# Side-chain replacements in a minibinder against a glutathione S-transferase family protein

The target was a glutathione S-transferase family protein from Cyanobacteriota.

Target sequence: MLKLYHNPISANSRRVWVALLEKDIPFEQVIVKLDGDQFAPEFVEISPFHHIPVLVDGDFILVESLAILDYLEAKYSQTPLLPTDAKALATVRMVEMVTVNELSPILTRLSSEIMGFTKEPEKLEQAKQKAHKVLNFFEGLLGGHPYFISNCLTRADIVAGTMIPWLPSLGVPLDEYPKLKYCSELTQLI

Starting binder sequence: GEEPPFSGIFGNQTLEDFERLVEILEEMSEEEVERARRTFAELLRKHGIEADVDEMFRVYRRRR

The two are predicted to dock like this:
Amino acid sequence: MLKLYHNPISANSRRVWVALLEKDIPFEQVIVKLDGDQFAPEFVEISPFHHIPVLVDGDFILVESLAILDYLEAKYSQTPLLPTDAKALATVRMVEMVTVNELSPILTRLSSEIMGFTKEPEKLEQAKQKAHKVLNFFEGLLGGHPYFISNCLTRADIVAGTMIPWLPSLGVPLDEYPKLKYCSELTQLI
Amino acid sequence: GEEPPFSGIFGNQTLEDFERLVEILEEMSEEEVERARRTFAELLRKHGIEADVDEMFRVYRRRR
């Protein structure tokens, strides 16, 4: 049985958790507390960089949420979350990488500021501006469709959907991006 | 560091970031920590996430 080392708080872990549910794959949840337990020696042995999620399939240990998604796609092909068309596949991967590379640092800045852990108003404003650039880009990609790839739920929707819904709570409303707002609400219900 | 220390909602926090966050929490007033706790609890509630927010904050304080 697959084991998923995760925490419900973790957006990165949610990417894998949602994919497992969408593919109807049985798995055991192993909760890793994010209170310092992620640095314990026994966890570092399976996650050298102290990150979650970690997928364990027998003797095979895999870190990095996007690599885990690739593994699940290859091993469990009955319910695909990637399209085969070249442009559609590239679009899915582009949304995933923009989410990881652009939105993660934005959310880290926004959340640290709203919690009062940092007080850097220029950097806060820069993060909001960057968020709007990403949201504009994603809204254009959606066009008039409920998902990034037309009427098909893919990893693009799952990965982006773990981060975009946080933005209004962190001071970046989605009112200017109604299609993206609707899309992210659908993914959050999953 | 100049990077924000709270990336806990992603599960990719470094040990250095965690230690900086503990230092920040220890320097904050009790009122400021309680506001942060309530803010975090509200964020989790809004996103349907069940977690023991109080335990996370108690563990930081017990480790000082």
């Amino acid at each position: 049985m697959l084991k998923l080392y995760h925490n419900p708080i973790s957006a990165n872990s949610r990417r894998v958790w949602v994919a497992l549910l969408e593919k109807d794959i049985p798995f055991e949840q192993v909760i890793v507390k994010l209170d310092g337990d992620q640095f314990a020696p026994e966890f570092v042995e399976i996650s050298p960089f102290h990150h979650i999620p970690v997928l364990v399939d027998g003797d095979f240990i895999l870190v990095e949420s996007l690599a885990i998604l690739d593994y699940l796609e290859a091993k469990y092909s009955q319910t695909p979350l990637l399209p085969t068309d070249a442009k559609a596949l590239a679009t899915v991967r582009m949304v995933e990488m923009v989410t990881v590379n652009e939105l993660s640092p934005i959310l880290t800045r926004l959340s640290s500021e709203i919690m009062g852990f940092t007080k850097e108003p220029e950097k806060l404003e820069q993060a909001k501006q960057k968020a709007h650039k990403v949201l504009n880009f994603f809204e254009g990609l959606l066009g008039g469709h409920p998902y990034f790839i037309s009427n098909c739920l893919t990893r693009a929707d799952i990965v982006a959907g773990t981060m975009i819904p946080w933005l209004p709570s962190l001071g970046v409303p989605l009112d200017e991006y109604p299609k993206l707002k609707y899309c992210s609400e659908l993914t959050q219900l999953i | 560091g100049e990077e924000p220390p709270f990336s806990g909602i992603f599960g990719n926090q470094t040990l250095e970031d965690f230690e900086r966050l503990v230092e920040i929490l220890e320097e904050m007033s009790e009122e400021e920590v309680e506001r942060a706790r309530r803010t975090f609890a509200e964020l989790l509630r809004k996103h349907g996430i069940e977690a023991d927010v109080d335990e996370m904050f108690r563990v930081y304080r017990r480790r000082r």

All structures and binding outcomes described here were computed, not measured.

## p.Gln13Asn and p.Glu55Lys

The first design modeled p.Gln13Asn with p.Glu55Lys, and binding appeared unaffected. In a binder loop, the shorter amide at position 13 still only grazed target Gln38, Phe39 and His50, and now also Leu34. In helix 3, binder Lys55 brought a like charge near target Lys33, with no evident net cost. Binder Phe10 also moved its backbone hydrogen bonding from target Ser10 and Asn12 to Ser104, and exchanged Thr108 for Ser111 and Trp166. The starting sequence remained the working design.

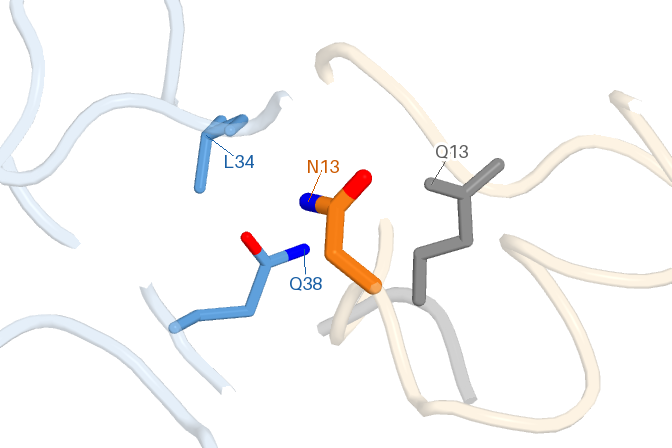
The p.Gln13Asn replacement near target Leu34 and Gln38, with the old side chain gray, the new one orange and target residues blue. Here and below, any dashes link polar atoms that lie close in one sampled model; the description keeps to bonds found in a majority of the models.

## p.Leu25Met

Predicted binding after p.Leu25Met was about the same. Both side chains reached from binder helix 1 to target Phe117, suggesting that either flexible hydrocarbon-rich group could cover the ring. Leucine was retained.

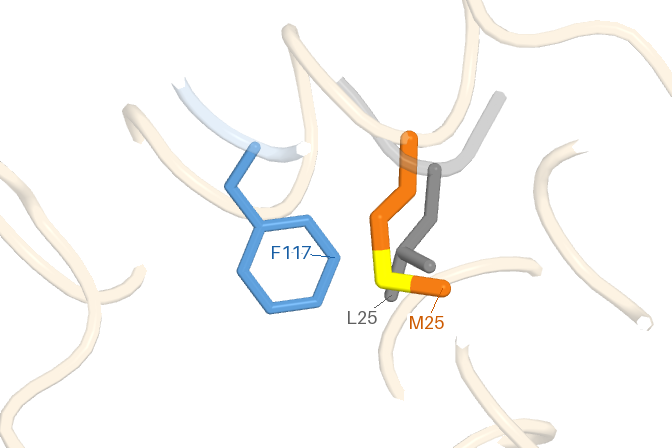
The p.Leu25Met replacement beside target Phe117.

## p.Glu55Gln

The p.Glu55Gln variant, set against the working design, was predicted to be an equivalent binder. Glutamate had only brushed target Lys33, whereas the neutral amide rested against it and hydrogen-bonded to target Asp35. The new bond may have done little more than replace bonds to water, and the replacement was not kept.

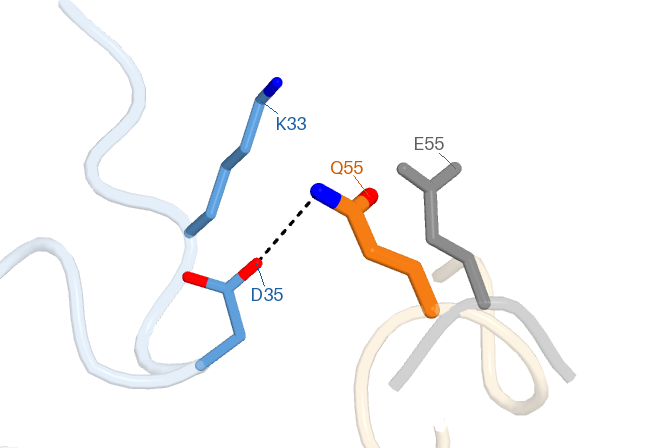
The p.Glu55Gln replacement with target Lys33 and Asp35.

## p.Glu50Asp

Modeling p.Glu50Asp appeared to leave binding unchanged. Either acid at this binder loop position made only glancing contact with target Pro8, so shortening it probably gave up little. Glutamate stayed.

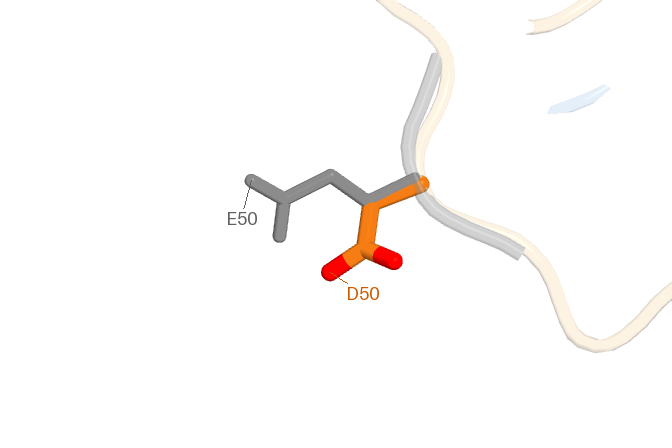
The p.Glu50Asp replacement, with no target residue close enough to be drawn.

## p.Phe10Pro

Computed binding after p.Phe10Pro was weaker. The loop phenylalanine had nestled against target Ala11, Leu107, Thr108 and Met163, while its backbone hydrogen-bonded to Ser10 and Asn12. Proline held no lasting contact. Nearby, binder Ile9 lost its backbone bond to target Ala11, and binder Phe6 left target Ser111 and Met115. Proline lacks both an aromatic ring and a backbone NH, and its rigidity probably disturbed the surrounding loop. It was discarded.

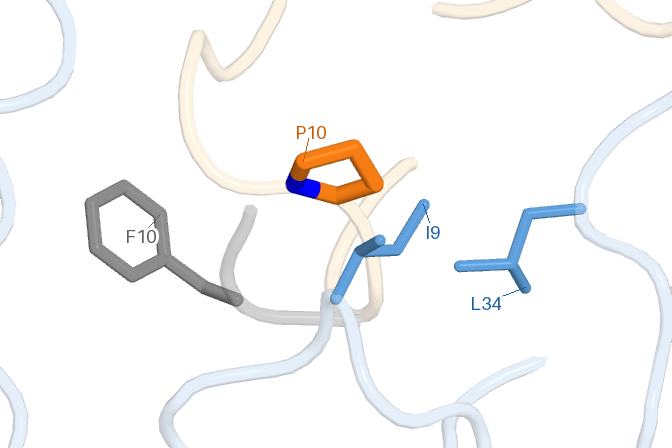
The p.Phe10Pro replacement, with the old binder laid onto the new pose and target Ile9 and Leu34 drawn.

## p.Gln13Met and p.Leu15Glu

The variant carrying p.Gln13Met and p.Leu15Glu was predicted to bind more strongly than the working design. Local contacts changed little: binder Met13 skimmed target Gln38 and Phe39 but no longer His50, and Glu15 in binder helix 1 lay against Phe39 as leucine had.

Farther away, binder Phe10 traded backbone bonds to target Ser10 and Asn12 for bonding to Ser104 and gained contact with Trp166 and Leu170, while binder Phe6 stopped resting on target Ser112. Better burial of the Phe10 ring might have helped, although a partly similar shift in the first design had brought no gain. Neither replacement could be credited alone, and both entered the working design.

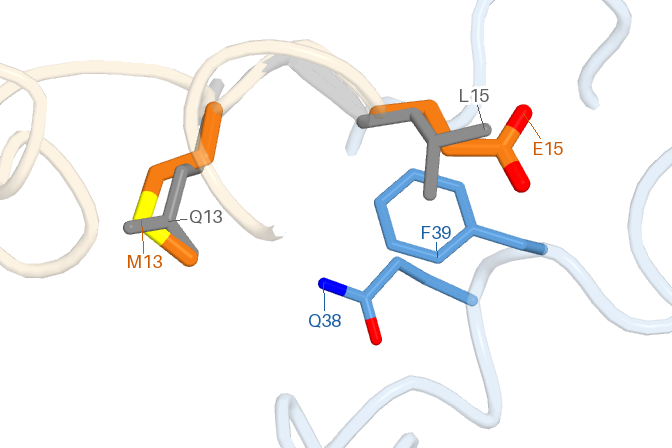
The p.Gln13Met and p.Leu15Glu replacements with target Gln38 and Phe39.

## p.Met28Leu

When p.Met28Leu was modeled, binding appeared to match that of the new working design. Leucine preserved this binder loop's contact with target Phe117, suggesting that nonpolar surface mattered more than sulfur. Methionine was retained.

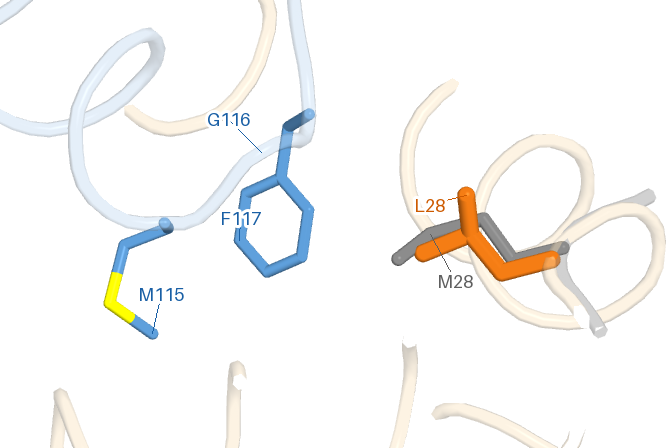
The p.Met28Leu replacement with target Met115, Gly116 and Phe117.

## p.Glu2Phe and p.Glu32Asp

Binding after p.Glu2Phe and p.Glu32Asp was predicted to be about the same. Binder position 2 lost its backbone hydrogen bond to target Arg109, and phenylalanine merely brushed Arg109, Glu120 and Lys123. In helix 2, the shorter Asp32 lost the salt bridge to target Lys119. Such polar links, which compete with water, seemed dispensable here. Neither replacement was kept.

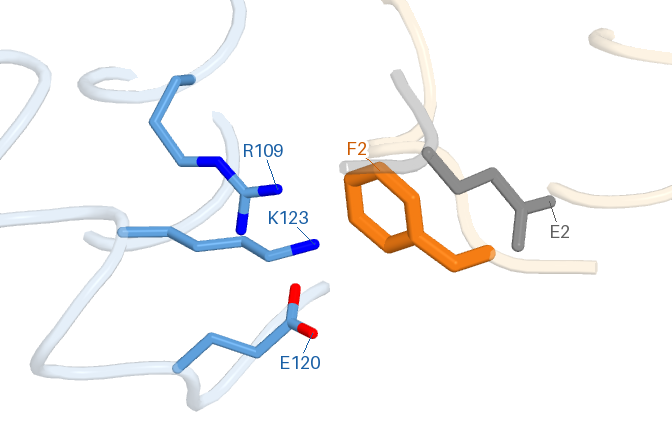
The p.Glu2Phe replacement, with the old binder laid onto the new pose and target Arg109, Glu120 and Lys123 drawn.

## p.Phe57Tyr

Against the working design, the p.Phe57Tyr variant was computed to be an equivalent binder. Either ring in binder helix 3 lay at the fringe of target Met115 and Phe117, and the added hydroxyl found no hydrogen-bond partner on the target. Phenylalanine stayed.

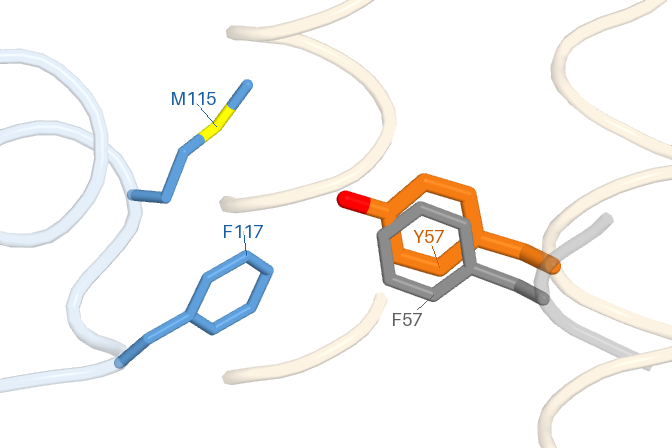
The p.Phe57Tyr replacement near target Met115 and Phe117.

## p.Leu21Lys and p.Leu25His

This design modeled p.Leu21Lys with p.Leu25His, and the pair appeared to impair binding. Both leucines in binder helix 1 had leaned on target Phe117, whereas neither new residue engaged the target consistently. Charged or polar groups were probably poor partners for that ring, though their separate effects were unresolved. New contacts from binder Met56 to target Ile9 and from binder Phe57 to target Phe117 did not compensate, and the leucines were retained.

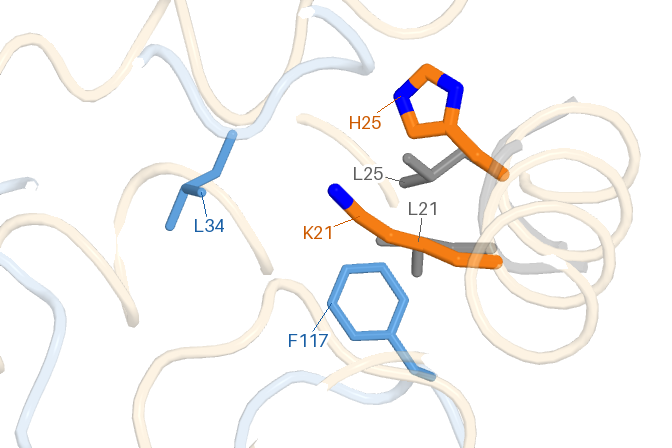
The p.Leu21Lys and p.Leu25His replacements with target Leu34 and Phe117.

## p.Phe10Met and p.Ile49Phe

Predicted binding after p.Phe10Met and p.Ile49Phe was far weaker. Binder Met10 still met target Leu107 and Met163 but lost Trp166 and Leu170, and its backbone bond moved from Ser104 to Ser10. In another binder loop, Phe49 kept isoleucine's contacts with target Pro8, Ile9 and Trp166 and added Arg14. Losing the broad ring at position 10 was a plausible cause, but crowding at position 49 could not be excluded. Both were rejected.

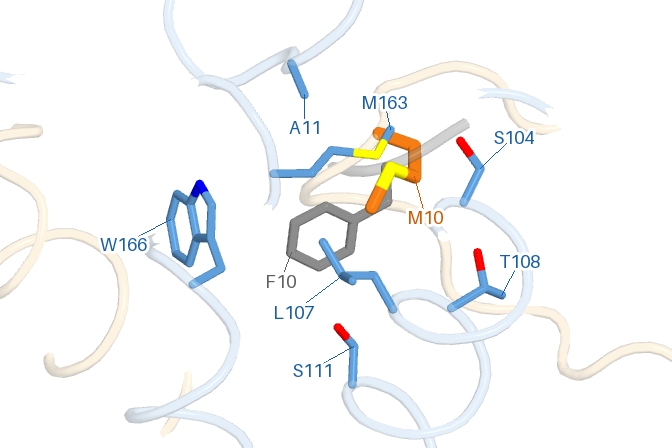
The p.Phe10Met replacement among target residues including Ser104, Leu107, Met163 and Trp166.

## p.Glu15Ser and p.His47Trp

The variant with p.Glu15Ser and p.His47Trp was predicted to be a weaker binder than the working design. Binder Ser15 still touched target Phe39. In helix 2, Trp47 kept histidine's contact with target Trp166 and hydrogen bond to Ser169, and added Leu170. However, binder Ile9 lost its backbone bond to target Ala11, and binder Phe10 lost its bond to target Ser104 and contact with Leu107. The larger indole may have displaced that loop, although the serine could also have contributed. Neither was kept.

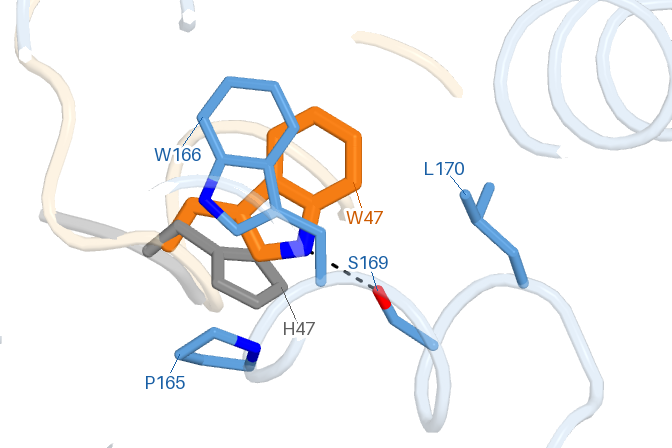
The p.His47Trp replacement with target Pro165, Trp166, Ser169 and Leu170.

## p.Glu3Gln and p.Phe10Lys

Modeled together, p.Glu3Gln and p.Phe10Lys appeared to impair binding severely. Binder Gln3 settled against target Pro105, which glutamate had only grazed. Binder Lys10 hydrogen-bonded to target Thr108 and, through its backbone, Ser10, but gave up Leu107, Trp166 and Leu170. Placing a charge in this largely nonpolar pocket was the likelier cause, though it was not tested alone. The pair was discarded.

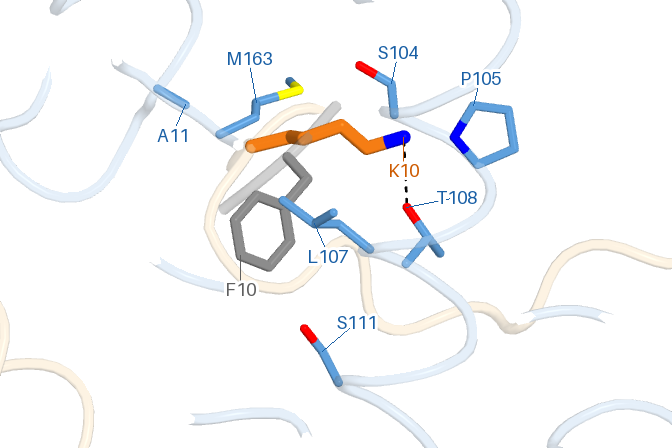
The p.Phe10Lys replacement among target residues including Ser104, Leu107, Thr108 and Met163.

## p.Leu25Ile and p.Ala51Arg

Computed binding after p.Leu25Ile and p.Ala51Arg was weaker. Binder Ile25 still lay against target Phe117, while the loop residue Arg51 brushed target Ile9, as alanine had, and also Asn7. These contacts did not explain the decline. Branching near the helix backbone or the bulky new charge might have been responsible, and neither replacement was adopted.

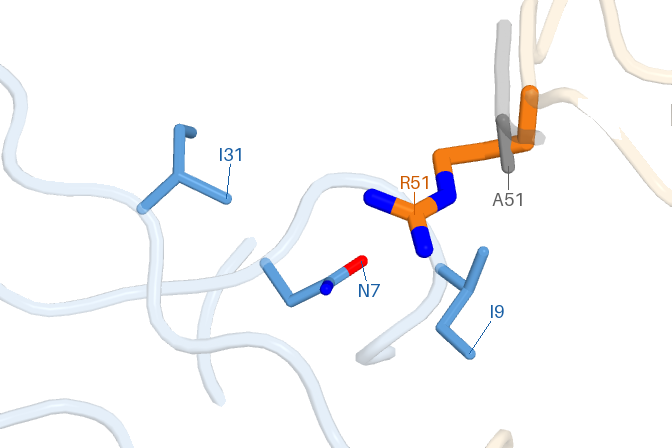
The p.Ala51Arg replacement near target Asn7, Ile9 and Ile31.

## p.Gly8Leu

The p.Gly8Leu variant, compared with the working design, was predicted to be a stronger binder. Like glycine, leucine only skimmed target Ile9, Ser10 and Leu34, but the binder's N-terminal segment shifted. Binder Pro5 took over from Pro4 against target Thr108 and Arg109, and binder Glu2 exchanged its backbone bond to target Arg109 for a salt bridge with Lys123. Leucine may therefore have acted by restricting the loop's flexibility. It was carried forward.

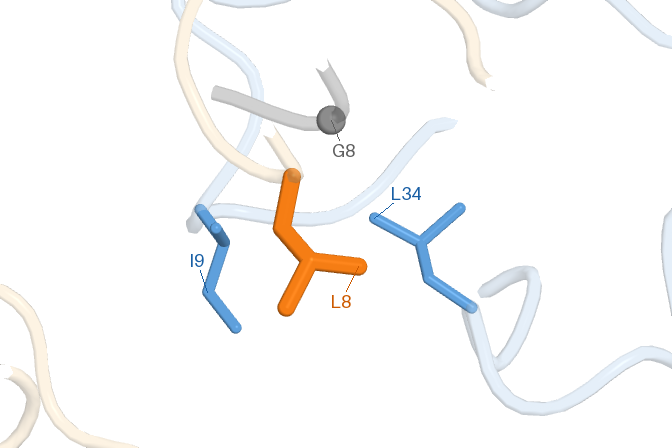
The p.Gly8Leu replacement near target Ile9 and Leu34.

## The final design and what the predictions favored

The best design combined p.Gly8Leu, p.Gln13Met and p.Leu15Glu. It was predicted to bind more strongly than the starting binder, with a confidently modeled interface.

Final binder sequence: GEEPPFSLIFGNMTEEDFERLVEILEEMSEEEVERARRTFAELLRKHGIEADVDEMFRVYRRRR

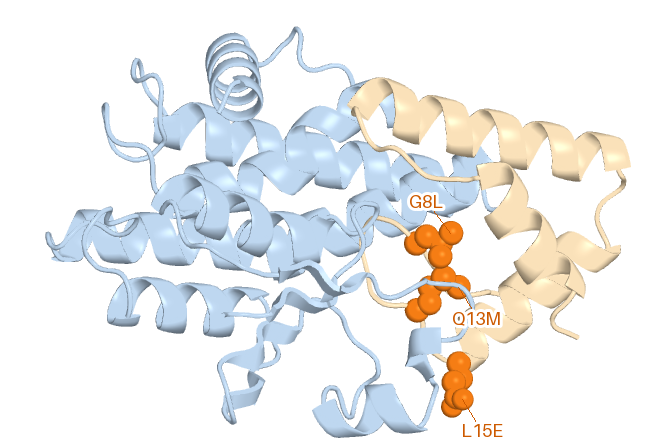
The whole final complex, with the target pale blue, the binder pale orange and the side chains that differ from the start as orange spheres.

Above all, the predictions favored phenylalanine at binder position 10, seated among target Leu107, Met163, Trp166 and Leu170, with neighboring binder Ile9 bonded through its backbone to target Ala11. They also favored leucine over glycine at binder position 8, and Met13 with Glu15 as a pair.

Target Phe117 appeared to prefer nonpolar partners around binder positions 21, 25 and 28, with leucine and methionine interchangeable at the latter two. Binder His47 and Ile49 covered target Trp166, and designs that enlarged either fared worse, although each carried a second replacement.

The predictions argued against proline at binder position 10 and, on evidence from paired replacements, against methionine or lysine there, polar residues facing target Phe117, and binder Ile25 combined with Arg51. The peripheral changes tried at binder positions 2, 32, 50, 55 and 57 offered no predicted advantage.